# Side-chain replacements in a nanobody designed against ribonuclease VapC

The starting design was a 122-residue nanobody (VHH), modelled against a patch of helices and loops on ribonuclease VapC from unclassified Chloroflexota. All structures and effects on binding described here were computed, and are plausible estimates rather than measurements.

Target sequence: MSRVFVDTSALLALLDRADPRHEPARAAFETLADSELMTHGYVVAETIAVTRRRLGVEGVITLLDDILPVIDVAPVEPAMHVKAQALYRESLSSGTSFVDRVSLAVIERDGITSALALDPDLAGPGLTLLPPP

Starting nanobody: QVQLVESGGGSVQPGESLRLSCQASGRSIRLPAMAWYRQAPGKQRELVARIVSNGRTIYGDSAWGRFTISRDNTRNTVYLQMTSLNVEDTAVYYCNGRDLFLALSGEEADYWGRGTQVTVSS

A model of the two together, with the target as the first chain:
Amino acid sequence: MSRVFVDTSALLALLDRADPRHEPARAAFETLADSELMTHGYVVAETIAVTRRRLGVEGVITLLDDILPVIDVAPVEPAMHVKAQALYRESLSSGTSFVDRVSLAVIERDGITSALALDPDLAGPGLTLLPPP
Amino acid sequence: QVQLVESGGGSVQPGESLRLSCQASGRSIRLPAMAWYRQAPGKQRELVARIVSNGRTIYGDSAWGRFTISRDNTRNTVYLQMTSLNVEDTAVYYCNGRDLFLALSGEEADYWGRGTQVTVSS
């Protein structure tokens, strides 16, 4: 049973059938049937906000009722938040968002080696992205 | 195609217990969340409890503290253990499942059982 981190980019692609990456994201999601899917609350908040803006209430209902129930949402502890904030402050010129800094910290903390993600900012040594780029 | 078959309903006196079962046919992966709903005469259908394949549960207000939902993934069966039943629990109880992959494809994704009657009377 492998643990897989789920990123905002993959969730948005799953929700938007018009996204050209929808089908690769959906296929990757199906292959993870036996995996433990996890994320953190900042990804959830970000995904809700973007989905509401882009896809309206119907998209948010699908996210809340169909997708999130199968994903374990890990806490973002205060120490992790402060550390991620400091790293973000130090690297403002990079393209890496604050939510991605928290995600990288969660991935490291939990020893995660695979992610359901379409955002290249999460790519790095020791982390396999699904679907493959 | 998914079929949901409820059992375990019946007539009991206040204070007694019942255990409802819902057998799903098909692969459990297609129903990541399953639920019990109920509908009393003249009322809208309401959520009683929901369980995800990983074991997480959500309870409706009417079930809090008295009912327990559980799931056996190897048998594709969901149970509702009801204790301390009272007259207000009289309703038809429905099993619900939602096929996530049909939902993501924009297709009709909800499956409902035919319901099982629970009657609590003195």

Residues are numbered sequentially along each chain, without an antibody numbering scheme. In the binder's CDR3 loop, Leu104 lay against target Leu14, Phe29 and Ile67, Leu100 against target Phe29 and Asp66, and Phe101 against target Phe29 and Glu30, while Arg98 formed a salt bridge with target Asp66. In CDR2, Val52 rested on target Pro69 and Val70, and Arg56 paired with target Asp72 and hydrogen-bonded to the target backbone at Pro69 and Ile71. In CDR1, Ile29 touched target Ala33.

Each step made replacements in the binder and was compared with the running best, initially this design.

## Step 1: Ser105Tyr

The predicted outcome of Ser105Tyr for engagement of the target was a loss. The serine had only grazed target Arg17 and Arg26, and the variant could not be placed reliably. A bulky ring may have been hard to accommodate there, but the contacts did not establish a cause. The serine was retained.

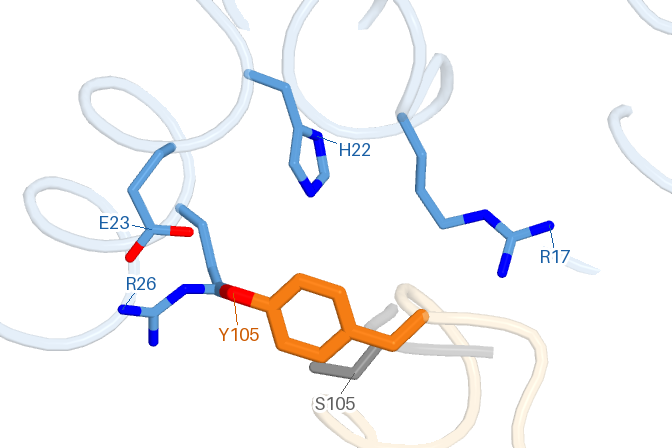
Ser105Tyr, with the old side chain in gray, the new one in orange, and target Arg17, His22, Glu23 and Arg26 in blue. Dashes in these pictures mark polar contacts in a single prediction; only those that persist from model to model count as bonds in the text.

## Step 2: Arg56Leu, Arg98Gln, Phe101Arg and Leu104Tyr

With Arg56Leu, Arg98Gln, Phe101Arg and Leu104Tyr, interaction was predicted to be disfavoured. The set removed the arginines that paired with target Asp72 and Asp66, and put more polar groups beside target Phe29. No dependable pose emerged to separate these effects, and the set was discarded.

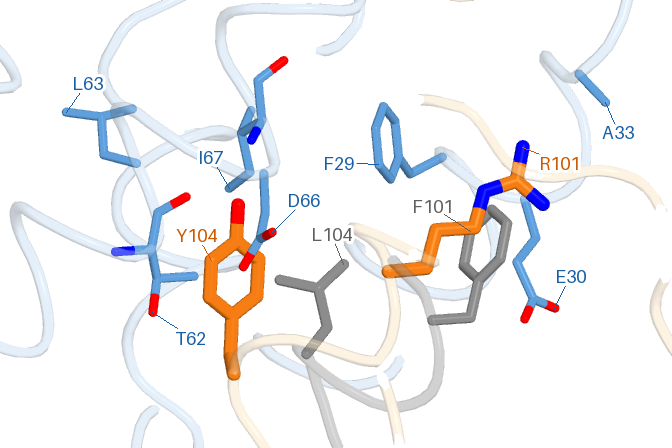
Leu104Tyr and Phe101Arg laid onto the earlier pose, near target Phe29, Glu30, Asp66 and Ile67.

## Step 3: Leu104Asp

Incorporating Leu104Asp was expected to reduce affinity. The leucine had nestled among target Leu14, Phe29 and Ile67, whereas the variant's placement was uncertain. A carboxylate there would presumably shed water without finding a partner among these hydrophobic side chains. The leucine stayed.

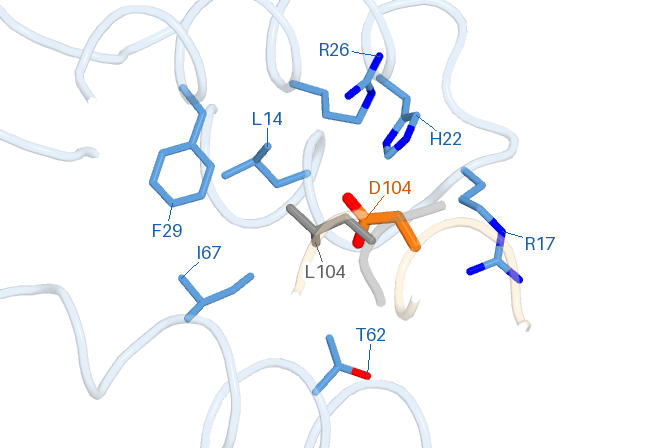
Leu104Asp laid onto the earlier pose, with target Leu14, Arg26, Phe29 and Ile67.

## Step 4: Ile29Trp and Leu104Met

The computed outcome of Ile29Trp with Leu104Met was a loss of engagement. The original residues had touched target Ala33 and the hydrophobic patch around target Phe29, respectively. Although both replacements were hydrophobic, the pose became unreliable, suggesting that size or shape mattered at one site or both. Neither was kept.

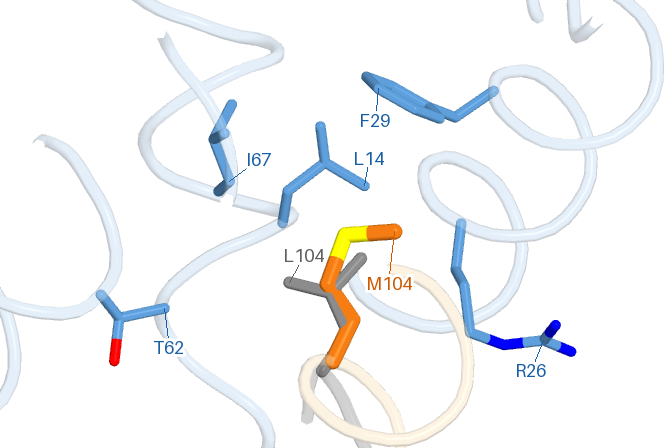
Leu104Met beside target Leu14, Arg26, Phe29 and Ile67.

## Step 5: Arg56Pro, Phe101His, Leu104Ile and Gly106Val

In the variant carrying Arg56Pro, Phe101His, Leu104Ile and Gly106Val, modelled interaction was disfavoured. Proline could not supply the arginine's hydrogen bonds or salt bridge, both residues beside target Phe29 were altered, and valine displaced a flexible glycine near target Arg17. Without a trustworthy pose the cause remained open, and the starting design stood.

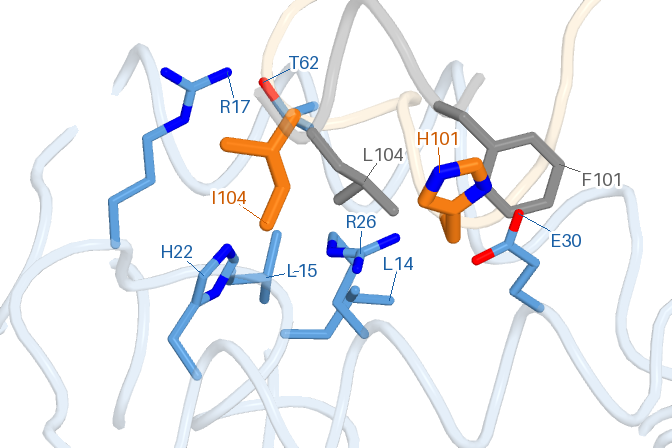
Leu104Ile and Phe101His with target Leu14, His22, Arg26 and Glu30.

## Step 6: Ala103Val

Incorporating Ala103Val was predicted to boost affinity. The alanine had scarcely reached target Arg17 and Asp66, but the valine settled against Asp66. The backbone of binder Leu104 also gained a hydrogen bond to target His22, while binder Arg98 lost its packing against Asp66. The larger, branched side chain probably filled spare room and may have steadied the loop. This variant became the running best.

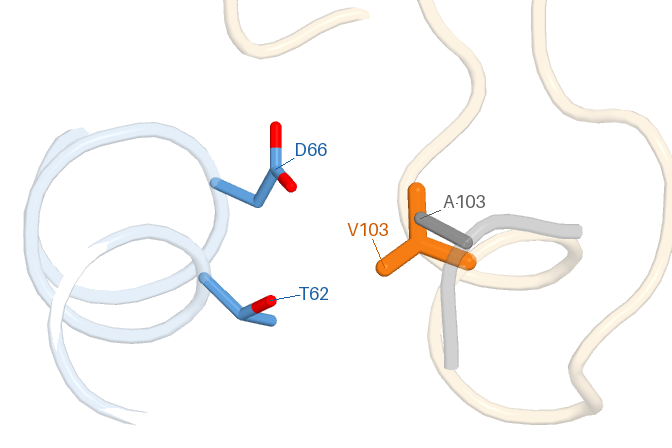
Ala103Val beside target Thr62 and Asp66.

## Step 7: Arg30Lys and Val52Tyr

The predicted outcome of Arg30Lys with Val52Tyr was a large improvement in engagement. Whereas the arginine had lacked a steady partner, the lysine formed a salt bridge with target Asp34. The valine had by then touched only target Pro69; the tyrosine covered Pro69 and Val70 and hydrogen-bonded to the target backbone at Asp65.

The pose shifted, and binder Asn54 and Arg56 gained hydrogen bonds to the Pro69 backbone as binder Ser53 lost its own. New anchors in separate loops plausibly explained the gain, although neither replacement was tested alone. Both were carried forward.

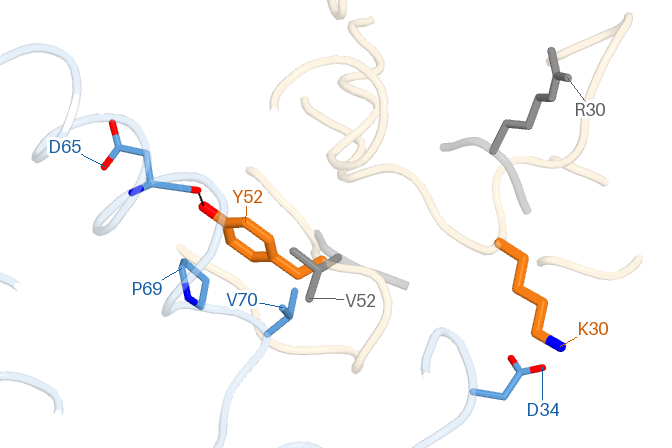
Val52Tyr and Arg30Lys with target Asp34, Asp65, Pro69 and Val70, the old binder laid onto the new pose.

## Step 8: Ser53Lys

Under the Ser53Lys variant, interaction was expected to be disfavoured. The serine had merely brushed target Val70, whereas the lysine lay across Pro69 and Val70. However, binder Tyr52 and Asn54 lost their hydrogen bonds to the target backbone, and Tyr52 left Val70. The long side chain apparently gained contact at its neighbours' expense, and it was not adopted.

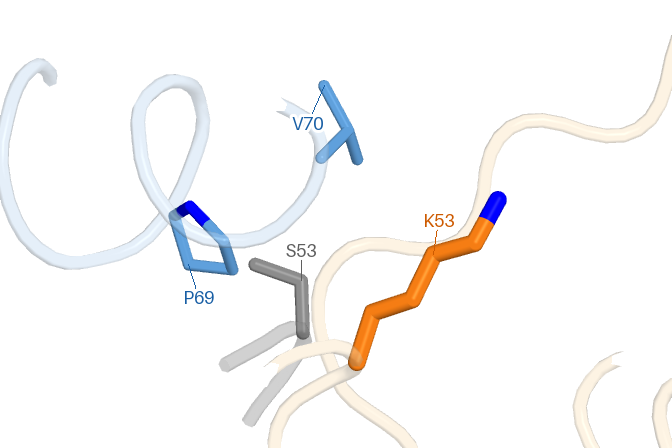
Ser53Lys with target Pro69 and Val70, the old binder laid onto the new pose.

## Step 9: Arg98Gly and Leu104Gly

Incorporating Arg98Gly and Leu104Gly was predicted to reduce affinity sharply. The glycines removed a salt bridge to target Asp66 and a side chain resting on target Leu14, Arg26 and Phe29, and probably loosened CDR3 as well. The variant had no reliable placement and was dropped.

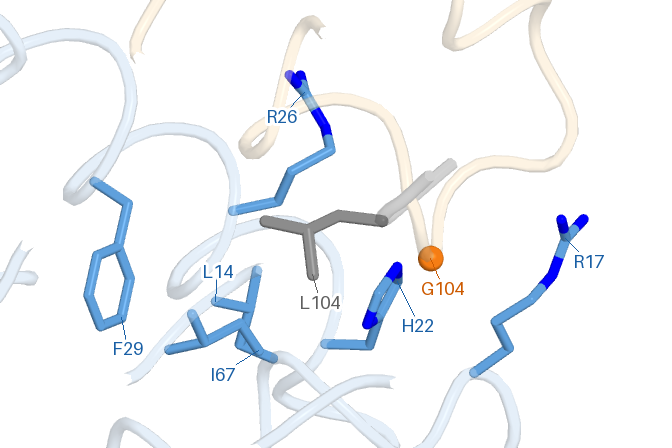
Leu104Gly with target Leu14, His22, Arg26 and Phe29.

## Step 10: Asn54Leu, Arg56Tyr, Leu100Val and Leu104Phe

The modelled outcome of Asn54Leu, Arg56Tyr, Leu100Val and Leu104Phe was a large loss of engagement. Every new side chain touched the target, and the phenylalanine reached additionally to target Thr62 and Ile67. Yet binder positions 54 and 56 surrendered their hydrogen bonds to the target backbone and the salt bridge to target Asp72, while position 100 moved from target Phe29 and Asp66 to Val70. Nonpolar contact seemingly could not compensate, and the running best was unchanged.

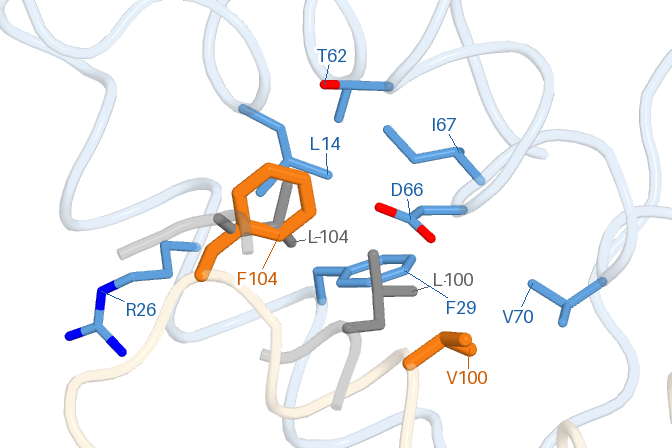
Leu104Phe and Leu100Val with target Leu14, Phe29, Asp66, Ile67 and Val70.

## Step 11: Pro32Met, Phe101Met, Glu108Lys and Ala109Pro

With Pro32Met, Phe101Met, Glu108Lys and Ala109Pro, interaction was predicted to be favoured. Only position 101 touched the target steadily: the methionine kept contact with target Glu30, exchanged Phe29 for Arg26, and made a backbone hydrogen bond to that arginine. Binder Lys30 gained packing against target Ala33 and Asp34, and binder Leu31 against Glu30, although binder Tyr52 and Arg56 lost hydrogen bonds to target Asp65 and Ile71, respectively.

The other replacements might have acted through loop shape or charge, so none could be credited individually. All four entered the running best.

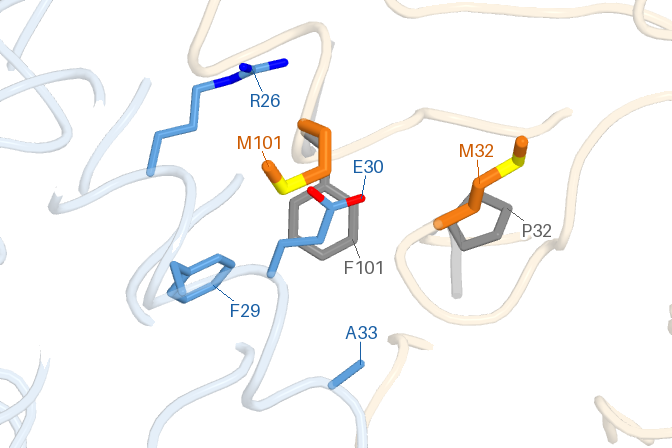
Phe101Met and Pro32Met with target Arg26, Phe29, Glu30 and Ala33.

## Step 12: Arg56Leu and Arg98Lys

Incorporating Arg56Leu and Arg98Lys lowered the expected affinity. The leucine still touched target Pro69 and the lysine preserved the salt bridge to target Asp66, so the direct contacts explained little. Binder Asn54 did lose a hydrogen bond to the backbone of target Val70, which may have contributed. Both arginines were retained.

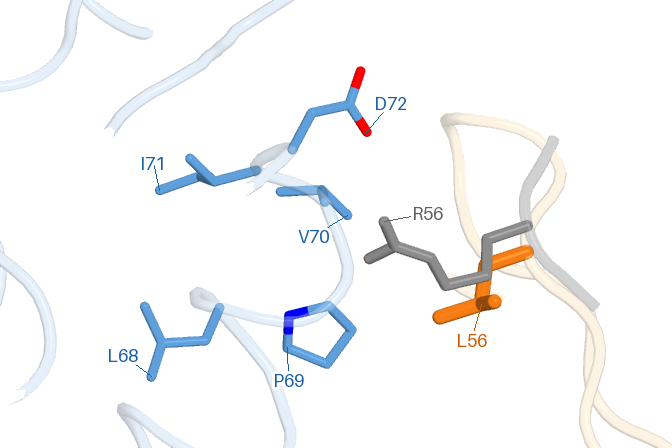
Arg56Leu beside the target stretch from Leu68 to Asp72.

## Step 13: Asn54Ile, Leu100Lys, Val103Arg and Leu104Met

The predicted outcome of Asn54Ile, Leu100Lys, Val103Arg and Leu104Met was a severe loss of engagement. Isoleucine lacked the amide that had bonded to the target backbone at Pro69 and Val70, and long, charged residues displaced the compact ones beside target Phe29 and Asp66. Lost packing may have outweighed any attraction to that aspartate, but no credible pose was obtained. The set was rejected.

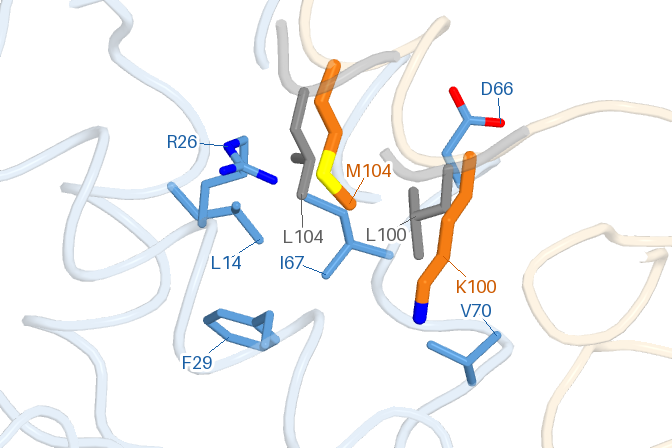
Leu104Met and Leu100Lys with target Leu14, Phe29, Asp66 and Ile67.

## Step 14: Leu31Phe, Tyr52Arg, Arg56Thr and Arg98Ser

Under the combination of Leu31Phe, Tyr52Arg, Arg56Thr and Arg98Ser, computed interaction was strongly disfavoured. The phenylalanine spread over target Phe29, Leu32, Ala33 and Val70, and the new arginine paired with target Asp65. Against this, the shortened residues at binder positions 56 and 98 lost steady contact, including the salt bridge to target Asp66. Binder Lys30 also parted from target Asp34, and binder Asn54 lost its hydrogen bond to target Pro69. The new contacts appeared to be poor substitutes, and the variant was set aside.

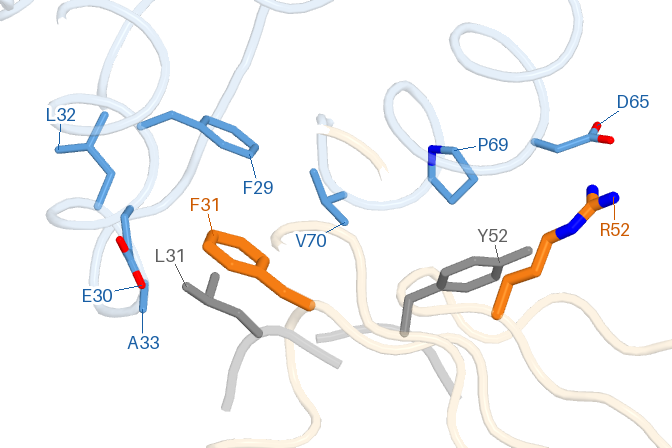
Leu31Phe and Tyr52Arg with target Phe29, Ala33, Asp65 and Pro69.

## Step 15: Leu104Ile

Incorporating Leu104Ile was predicted to leave affinity essentially unaltered. The isoleucine still met target Leu14, Arg26 and Phe29, though without the contact with Ile67 or the backbone hydrogen bond to His22. An aliphatic side chain of equal size apparently sufficed, but with no gain the running best kept its leucine.

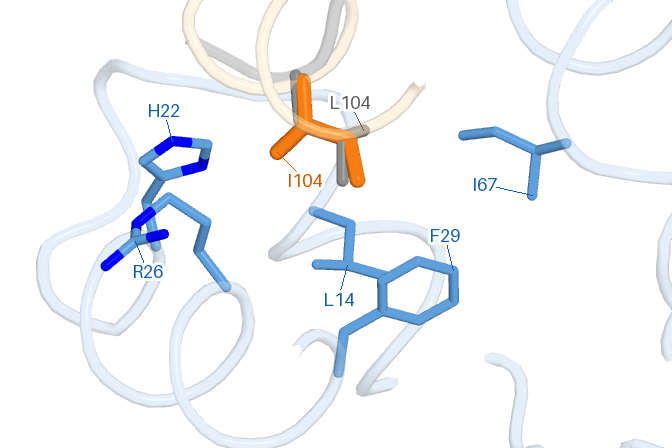
Leu104Ile with target Leu14, His22, Arg26, Phe29 and Ile67.

## Step 16: Met101Ile and Ser105Glu

The modelled outcome of Met101Ile with Ser105Glu was no appreciable change in engagement. Unlike the peripheral serine, the glutamate formed a salt bridge with target Arg26 and a hydrogen bond with target His22, but it approached the like charge of target Glu23. The isoleucine traded Arg26 for target Phe29, and binder Leu104 lost its backbone bond to His22. Gains and losses may have cancelled, and neither replacement was carried forward.

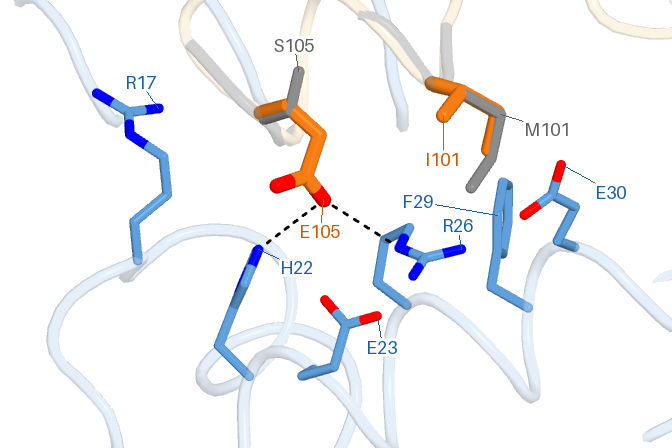
Met101Ile and Ser105Glu with target His22, Glu23, Arg26, Phe29 and Glu30.

## Step 17: Tyr52Asp, Asn54Ile, Leu100Gly and Ser105Ala

With Tyr52Asp, Asn54Ile, Leu100Gly and Ser105Ala, interaction was predicted to be heavily disfavoured. The set removed the ring and amide that had held target Pro69 and Val70, along with the leucine on target Phe29. The new aspartate may also have been repelled by target Asp65, although the pose was too uncertain to tell. The variant was discarded.

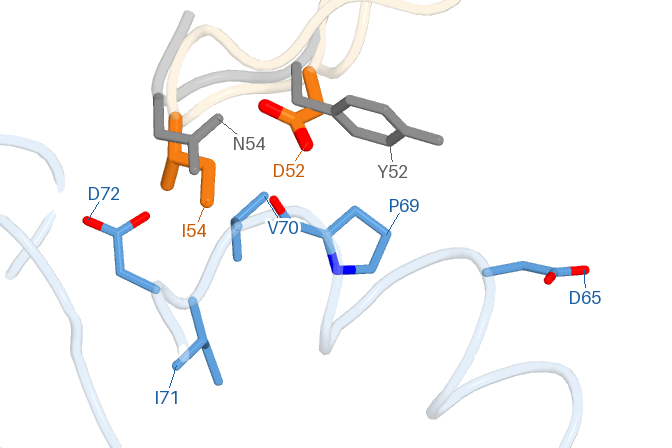
Asn54Ile and Tyr52Asp laid onto the earlier pose, near target Asp65, Pro69, Val70 and Asp72.

## The resulting design and the preferences of the target

The best design overall came from step 11 and carried Arg30Lys, Pro32Met, Val52Tyr, Phe101Met, Ala103Val, Glu108Lys and Ala109Pro. Its interface was modelled with confidence, and its predicted binding was far better than that of the starting design.

Final nanobody: QVQLVESGGGSVQPGESLRLSCQASGRSIKLMAMAWYRQAPGKQRELVARIYSNGRTIYGDSAWGRFTISRDNTRNTVYLQMTSLNVEDTAVYYCNGRDLMLVLSGEKPDYWGRGTQVTVSS

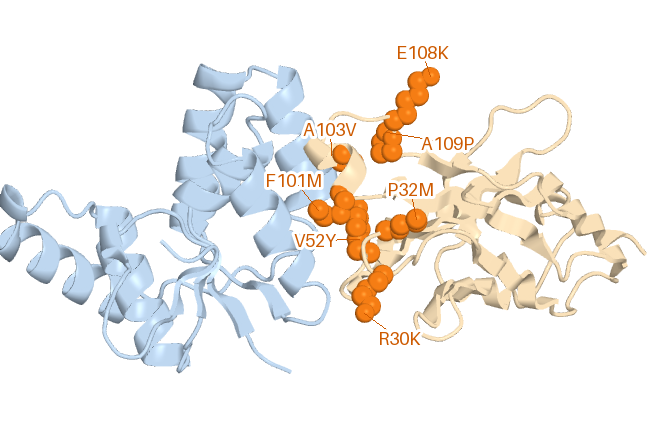
The whole final complex, with the target in pale blue, the binder in pale orange and the side chains that differ from the start as orange spheres.

The predictions favoured a hydrophobic centre flanked by polar anchors. In CDR3, this meant a medium-sized aliphatic residue at position 104, leucine or isoleucine, against target Leu14 and Phe29, with leucine at 100 and valine at 103 beside target Asp66. Position 101 accommodated several hydrophobic residues, with methionine in the best design. The favoured designs placed Lys30 and Arg98 opposite target Asp34 and Asp66, and Leu31 against target Glu30 and Ala33. In CDR2, they held the target loop at Pro69 and Val70 with an aromatic Tyr52, a hydrogen-bonding Asn54 and a retained Arg56.

The predictions argued most directly against aspartate at binder position 104, lysine at 53 and tyrosine at 105, each tested alone. Combined replacements also spoke against glycine at the CDR3 contact positions, charged residues at 100, 101 or 103, and exchanging the polar residues at 54, 56 and 98, even where new packing appeared in return.